# Side-chain recognition between a minibinder and a DUF2141 protein

The target was the DUF2141 domain-containing protein from Putridiphycobacter roseus.

Target sequence: MSLSFGQLKGEIATDKRPLLQPFDFEIVGSKNAILVFNITVNEKGDVVTCELDKMATTGYSTPNMVKGKNKIKAELKFVADTMYPQFHRGTVTITVQKAD

Starting minibinder: QSLQELFDKAFMIFYNSILKKLSPKEKNAYYDFLDALNDKEKERFIAIVNSGLSDEEKMRRIKVMFEEYEKRKAAKKLSQ

Here is the predicted structure of the unmutated complex.
């Protein structure tokens, strides 16, 4: 279903690794931002590293970064399969929409 | 050190000691509040977090700021 979103890039996207469960790449915050995270996913489909790419990110704030990072670590899951690399790399783009 | 660097450090101290223990809904409300602080409010937050006060007293003072923010946000929404 969610095979190719512009919000996922890198090896994970090139390999078309499916999400195990729905993930909302938009969050609500106090100001607009585009947060880009570098991630590594293991064979079990779990995100094992997640670090902000400050150069690719716009509208950065520490609270929004922590909000996005925690959401990724808690909710972003991929299908487990040994066909994927042990350290499957990509980027995740989270859009923060200002609440009115 | 710039104000933003000092704020980021203070935020991480407060996050690790208090915020990460809260429910996701409560954490998100505090993130929105802390992200909305002006420079004077950031300085006040930094002073509280870096003080010699207990964590309980720090939280009490920051919660006052949070409740003021929530009141202003609610008042603005009603006027729209």
């Amino acid at each position: 279903m969610s095979l190719s979103f512009g919000q996922l890039k890198g090896e994970i996207a090139t390999d078309k690794r499916p999400l195990l469960q729905p993930f909302d790449f938009e969050i609500v915050g106090s100001k607009n931002a585009i947060l880009v995270f570098n991630i590594t996913v293991n064979e079990k489909g779990d995100v094992v590293t997640c670090e902000l790419d400050k150069m690719a990110t716009t509208g950065y704030s520490t609270p929004n970064m922590v909000k996005g990072k925690n959401k990724i670590k808690a909710e972003l899951k991929f299908v487990a399969d040994t066909m994927y690399p042990q350290f499957h790399r990509g980027t995740v783009t989270i859009t923060v929409q200002k609440a009115d | 050190q710039s104000l933003q660097e000092l704020f980021d450090k203070a935020f991480m101290i407060f996050y690790n000691s208090i915020l990460k223990k809260l429910s996701p809904k409560e954490k998100n409300a505090y993130y929105d509040f802390l992200d909305a602080l002006n420079d004077k409010e950031k300085e006040r937050f930094i002073a509280i977090v870096n003080s010699g006060l207990s964590d309980e007293e720090k939280m009490r003072r920051i919660k006052v700021m949070f409740e003021e923010y929530e009141k202003r946000k609610a008042a603005k929404k009603l006027s729209q």

All structures and binding effects described here came from computation, and none was measured.

## 1. F7M/F11D/M12P

The first mutant replaced three hydrophobic residues in binder helix 1. Their contacts were unknown, because the starting design could not be placed reliably on the target. Predicted affinity fell, and the starting design remained the parent sequence. The mutant had no dependable placement either, so contacts could not explain the result, although proline may have disturbed the helix.

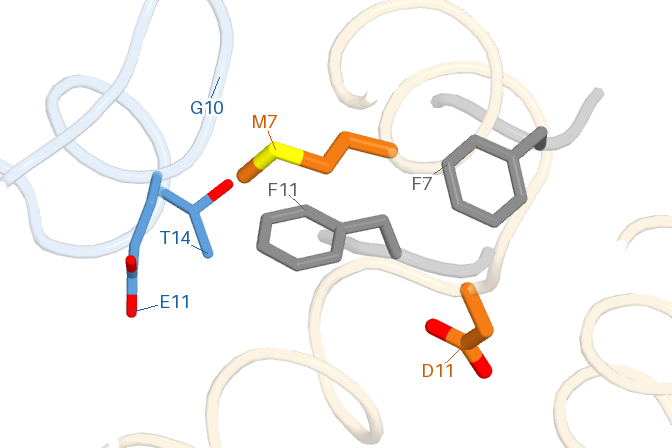
F11D and F7M near target G10, E11 and T14, with the old binder laid onto the new pose, old side chains in gray, new ones in orange and target residues in blue. These views use one predicted model apiece and draw its polar contacts as dashes; only those that persist from model to model count as bonds in the text.

## 2. Y31L

Y31 in binder helix 2, also without assignable contacts, became leucine. Predicted affinity rose sharply, and the edit was carried forward. The binder now adopted a well-defined pose, with L31 resting against P63, V66 and K67 of a target helix. Proline, valine and the hydrocarbon stem of lysine offered a nonpolar patch, which probably accommodated leucine better than a long aromatic side chain ending in a hydroxyl.

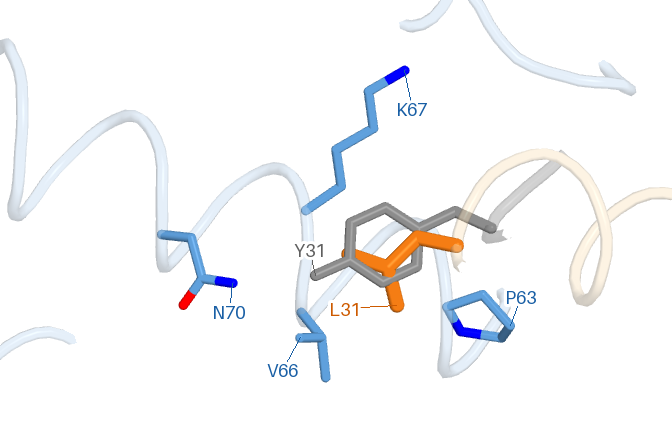
Y31L beside target P63, V66, K67 and N70.

## 3. L37A

Binder L37, a loop residue with no persistent target contact, was shortened to alanine. The mutant ranked higher and became the parent sequence. A37 also stayed off the target, but binder D35 shifted its packing from target P63 to N64, and binder F7 lost contact with P63. The smaller residue may have let the end of helix 2 settle differently.

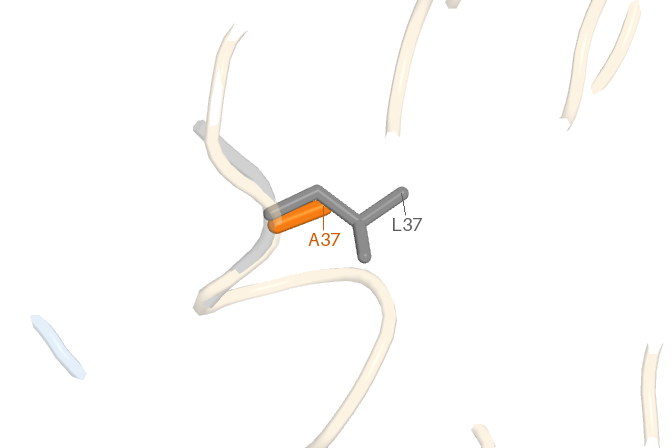
L37A, with no target residue close enough to draw.

## 4. L34S/A36Q/Q80R

In binder helix 2, L34 grazed target P63 and A36 lay at the edge of target S30, while the terminal Q80 had no regular partner. Replacing all three greatly reduced predicted binding. No reliable pose remained. Serine at 34 may have removed hydrophobic support for the helix, but its effect could not be separated from those of the other edits.

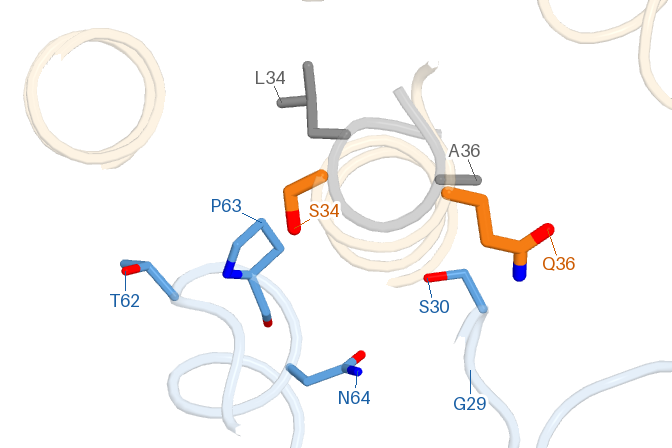
L34S and A36Q laid onto the earlier design's pose, near target G29, S30, T62, P63 and N64.

## 5. Q4E

This edit put a negative charge in binder helix 1, where Q4 had made no lasting target contact. Predicted binding was essentially unchanged, and the parent sequence was kept. E4 found no partner either, suggesting that the charge lay too far from the target to matter. Binder F7 regained contact with target P63 without evident benefit.

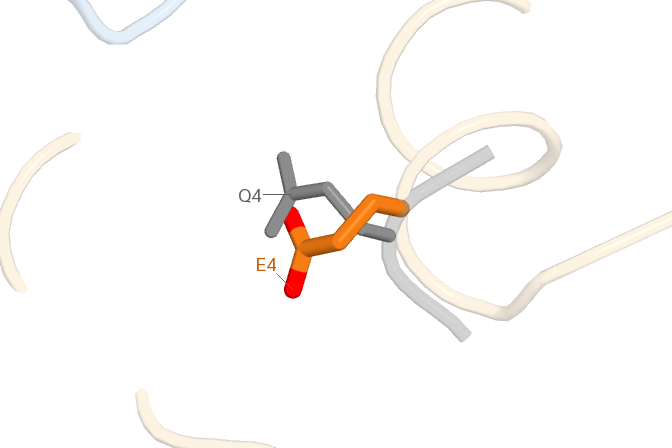
Q4E, with no target residue within drawing range.

## 6. F33M

F33 belonged to binder helix 2 but did not engage the target. With methionine in its place, the mutant ranked about level with the parent sequence and was not adopted. M33 likewise stayed clear of the target. Binder F7 and L34 came against target P63 while binder M12 left target T62, small changes that may have offset each other.

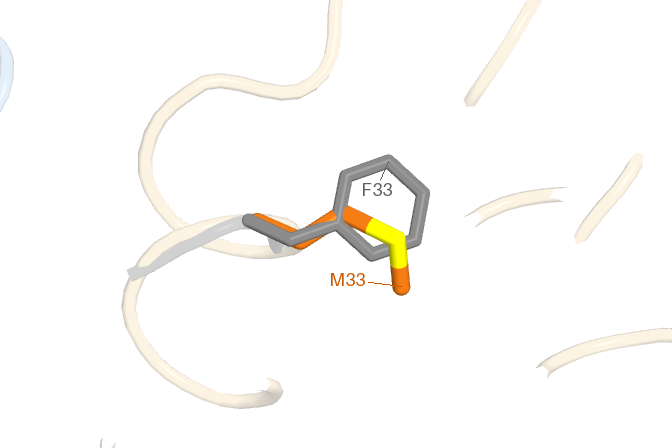
F33M, with no target residue near enough to show.

## 7. L31I/D32W/D35T

Three interface residues of binder helix 2 changed together. L31 had covered target P63, V66 and K67, D32 had formed a salt bridge with K67, and D35 had hydrogen-bonded to target S30, S61 and N64. Predicted affinity decreased steeply, and the binder could no longer be positioned with confidence. The edits removed both carboxylates and introduced β-branched residues, which tend to destabilize helices. Any of these changes could have contributed.

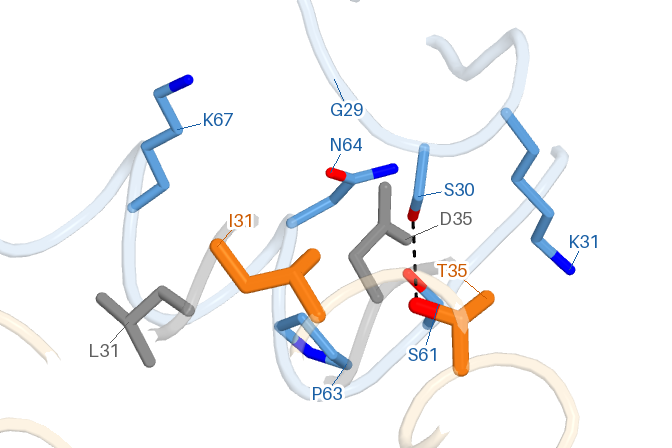
D35T and L31I among target residues including S30, S61, P63, N64 and K67.

## 8. Y15P/K27R/A36L

Y15 in binder helix 1 had leaned on target V66 and hydrogen-bonded to target N70. In helix 2, K27 and A36 only skimmed target N70 and S30, respectively. The triple mutant underperformed by a wide margin in silico and had no trustworthy pose. Y15P was the likeliest cause, since proline lacks the aromatic ring and hydroxyl and interrupts helical hydrogen bonding, but it was not tested alone.

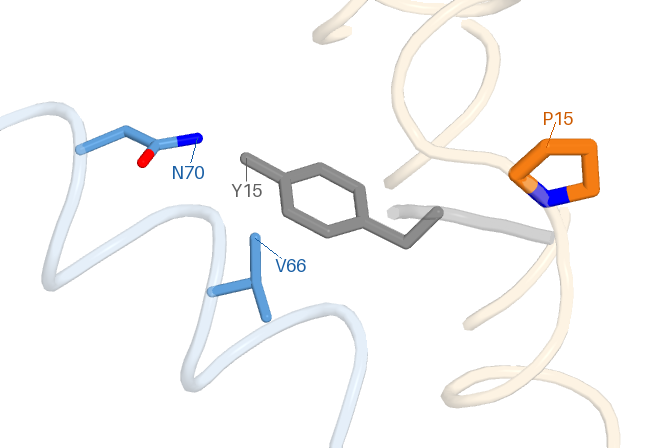
Y15P laid onto the earlier design's pose, beside target V66 and N70.

## 9. L6Q/A37P/S79N

These edits fell in binder helix 1, the loop after helix 2, and helix 4, all at residues without stable target contacts. The mutant ranked far lower. The new residues did not engage the target, yet binder D35 lost its backbone hydrogen bond to target S30 and its packing against target N64. Proline at 37 plausibly constrained the nearby backbone, although the combined edits left that uncertain.

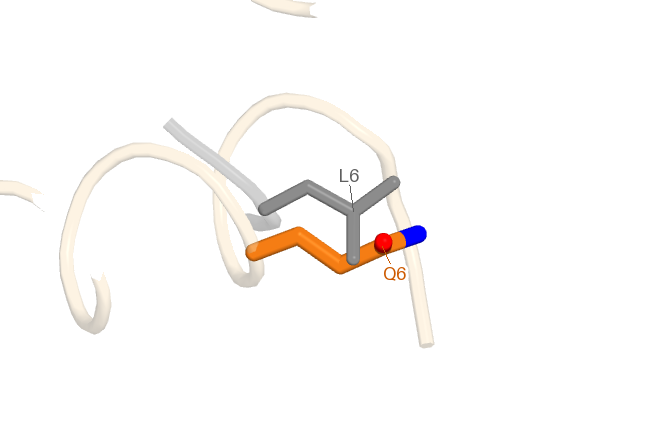
L6Q, with no target residue close enough to appear.

## 10. L31A/D35E/Q80E

Binder L31, seated on target P63, V66 and K67, was truncated, and binder D35, bonded to target S30, S61 and N64, was lengthened. The noncontacting Q80 became acidic. A large fall in predicted affinity followed, and the pose became uncertain. Alanine probably left the nonpolar patch poorly covered, and glutamate may have overshot the polar partners despite keeping the charge. Their separate costs were unknown.

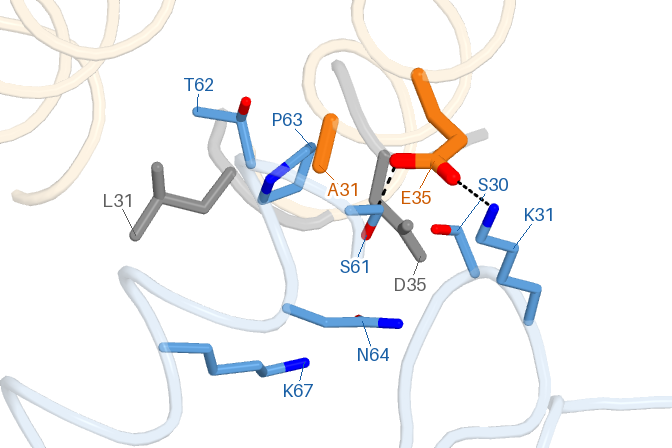
D35E and L31A near target residues including S30, S61, P63, N64 and K67.

## 11. L31Y

Tyrosine was restored in place of binder L31, which lay against target P63, V66 and K67. Predicted binding was severely reduced, and the well-defined pose disappeared. The preference for leucine thus held with alanine at 37 as well, probably because tyrosine was too bulky or the wrong shape for this patch.

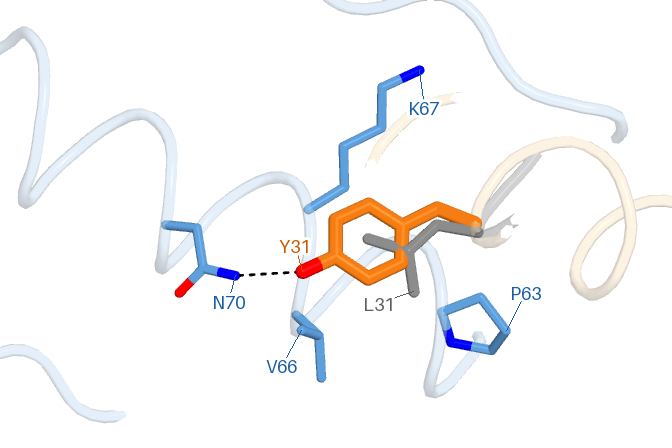
L31Y beside target P63, V66, K67 and N70.

## 12. D32Y

Binder D32, the salt-bridge partner of target K67, became tyrosine. Predicted affinity decreased greatly. Y32 lay against target G29, S30 and A99, while binder D35 moved its packing from target N64 back to P63. The new aromatic contacts apparently could not make up for the lost charge pair, and the ring may also have nudged helix 2 aside.

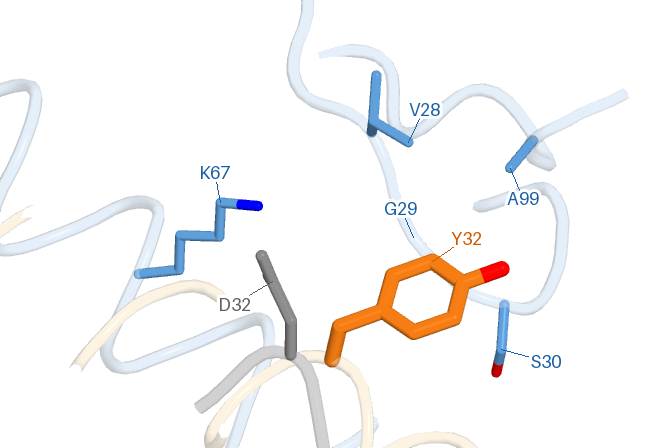
D32Y with target V28, G29, S30, K67 and A99.

## 13. L6Q/I18V/S23P

Binder L6 and I18 in helix 1 and S23 in the following loop had no sustained contact with the target. The mutant outperformed the parent sequence in silico, and all three edits were carried forward. The new residues remained outside the interface, but binder L34 now rested on target P63. Proline may have stiffened the turn into helix 2, though no single edit could be credited. The presence of L6Q here suggested that it had not been the main liability in mutant 9.

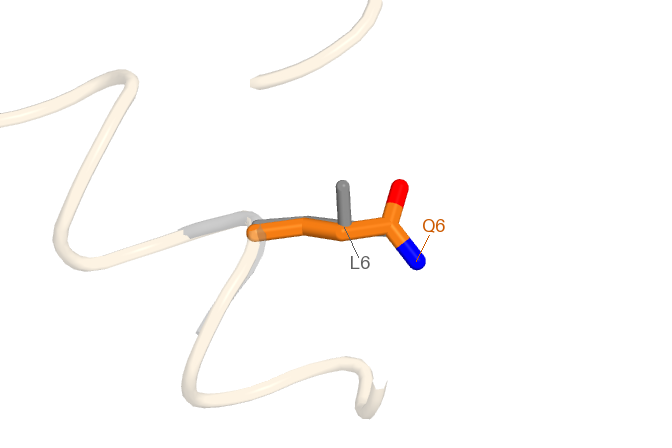
L6Q, with no target residue near enough to include.

## 14. D8E

D8 in binder helix 1, which hydrogen-bonded to target T62, was extended by one methylene group. Predicted affinity fell, and aspartate was retained. E8 only brushed T62, without the hydrogen bond. Since the charge was the same, side-chain reach was the likely reason.

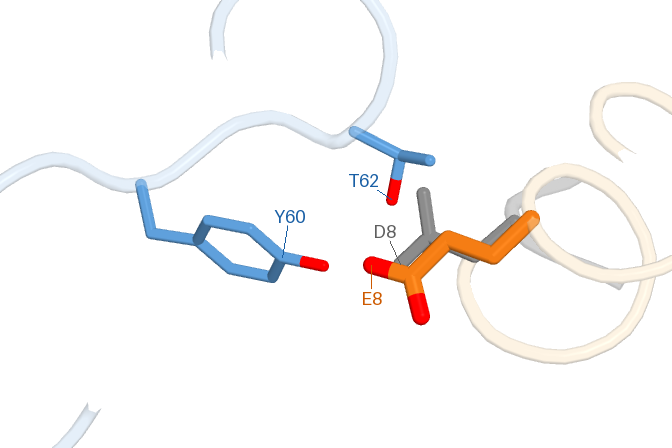
D8E near target Y60 and T62.

## 15. I13K

Lysine replaced I13, a residue of binder helix 1 with no regular target partner. Predicted binding was about the same, and the edit was not kept. K13 made no lasting target contact, while its neighbor M12 gained one with target V66. The position appeared to tolerate either a hydrophobic or a charged side chain.

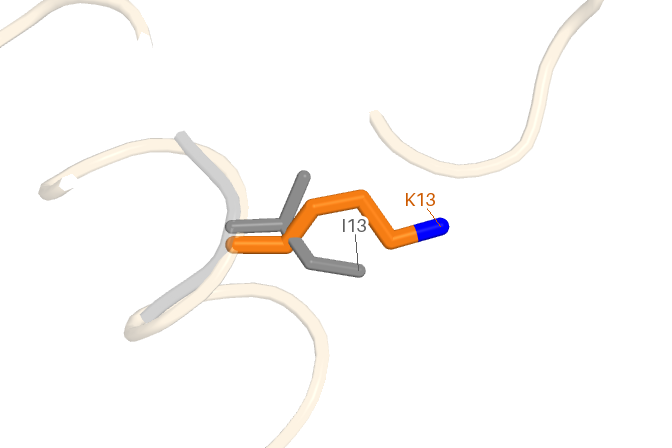
I13K, with no target residue in drawing range.

## 16. F11M/N28K/L31I

F11 in binder helix 1 had spanned target T62, P63 and V66. In helix 2, N28 had lightly touched target K67, and L31 had covered target P63, V66 and K67. This mutant ranked far below the parent sequence.

M11 lost V66, I31 lost P63, and K28 had no steady partner. Binder L34 also left P63, and binder D35 lost its hydrogen bonds to target S61 and N64. New backbone-mediated bonds between binder D8 and target T62, and packing of D35 on target S30, evidently did not compensate. A poorer nonpolar fit may have displaced the polar network, but the edits were not separated.

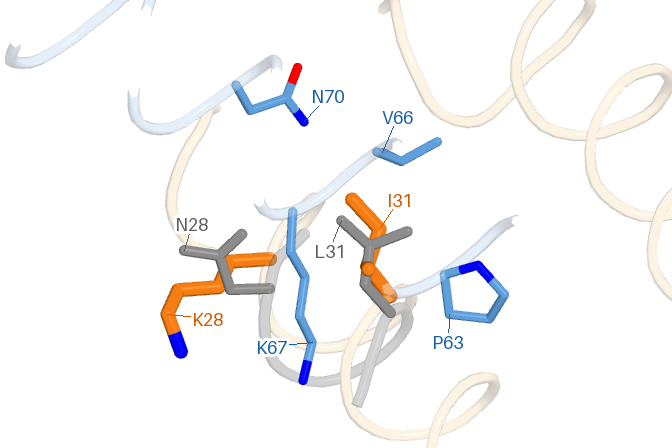
L31I and N28K beside target P63, V66, K67 and N70.

## What the target wants from a binder

The best design was mutant 13, which carried L6Q/I18V/S23P/Y31L/L37A and ranked far higher in the predictions than the starting design.

Final sequence: QSLQEQFDKAFMIFYNSVLKKLPPKEKNAYLDFLDAANDKEKERFIAIVNSGLSDEEKMRRIKVMFEEYEKRKAAKKLSQ

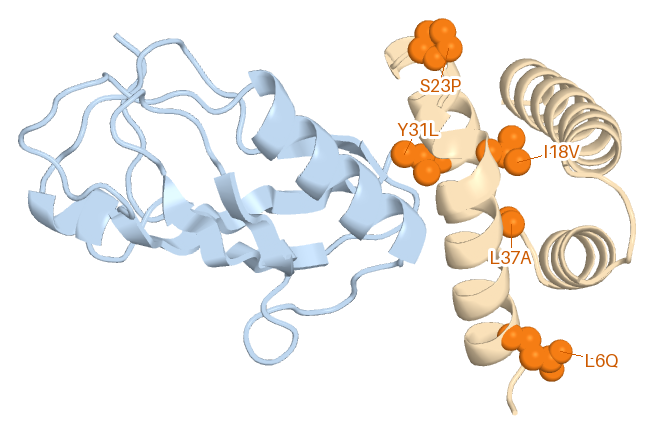
The final complex, with the target in pale blue, the binder in pale orange and side chains that differ from the start as orange spheres.

The predictions favored two binder helices covering the nonpolar patch around target P63 and V66. Leucine at binder position 31 had the clearest support. Tyrosine there was strongly disfavored, while isoleucine and alanine appeared only in combined mutants, all of which ranked far lower. Binder F11, M12, Y15 and L34 completed the hydrophobic surface, with Y15 also hydrogen-bonding to target N70, though none of these was edited alone.

Around that patch, the predictions favored short acidic side chains on the binder: D8 for target T62, D32 for target K67, and D35 for target S30, S61 and N64. Single edits supported the first two, whereas the case for D35 rested on its contacts and on combined mutants. Away from the interface, alanine was preferred to leucine at binder position 37, and positions 4, 13 and 33 tolerated the substitutions tried.

The changes to avoid, by these predictions, were tyrosine at binder position 31 or 32, a longer acid at 8 and possibly at 35, and probably proline within helix 1 or at 37.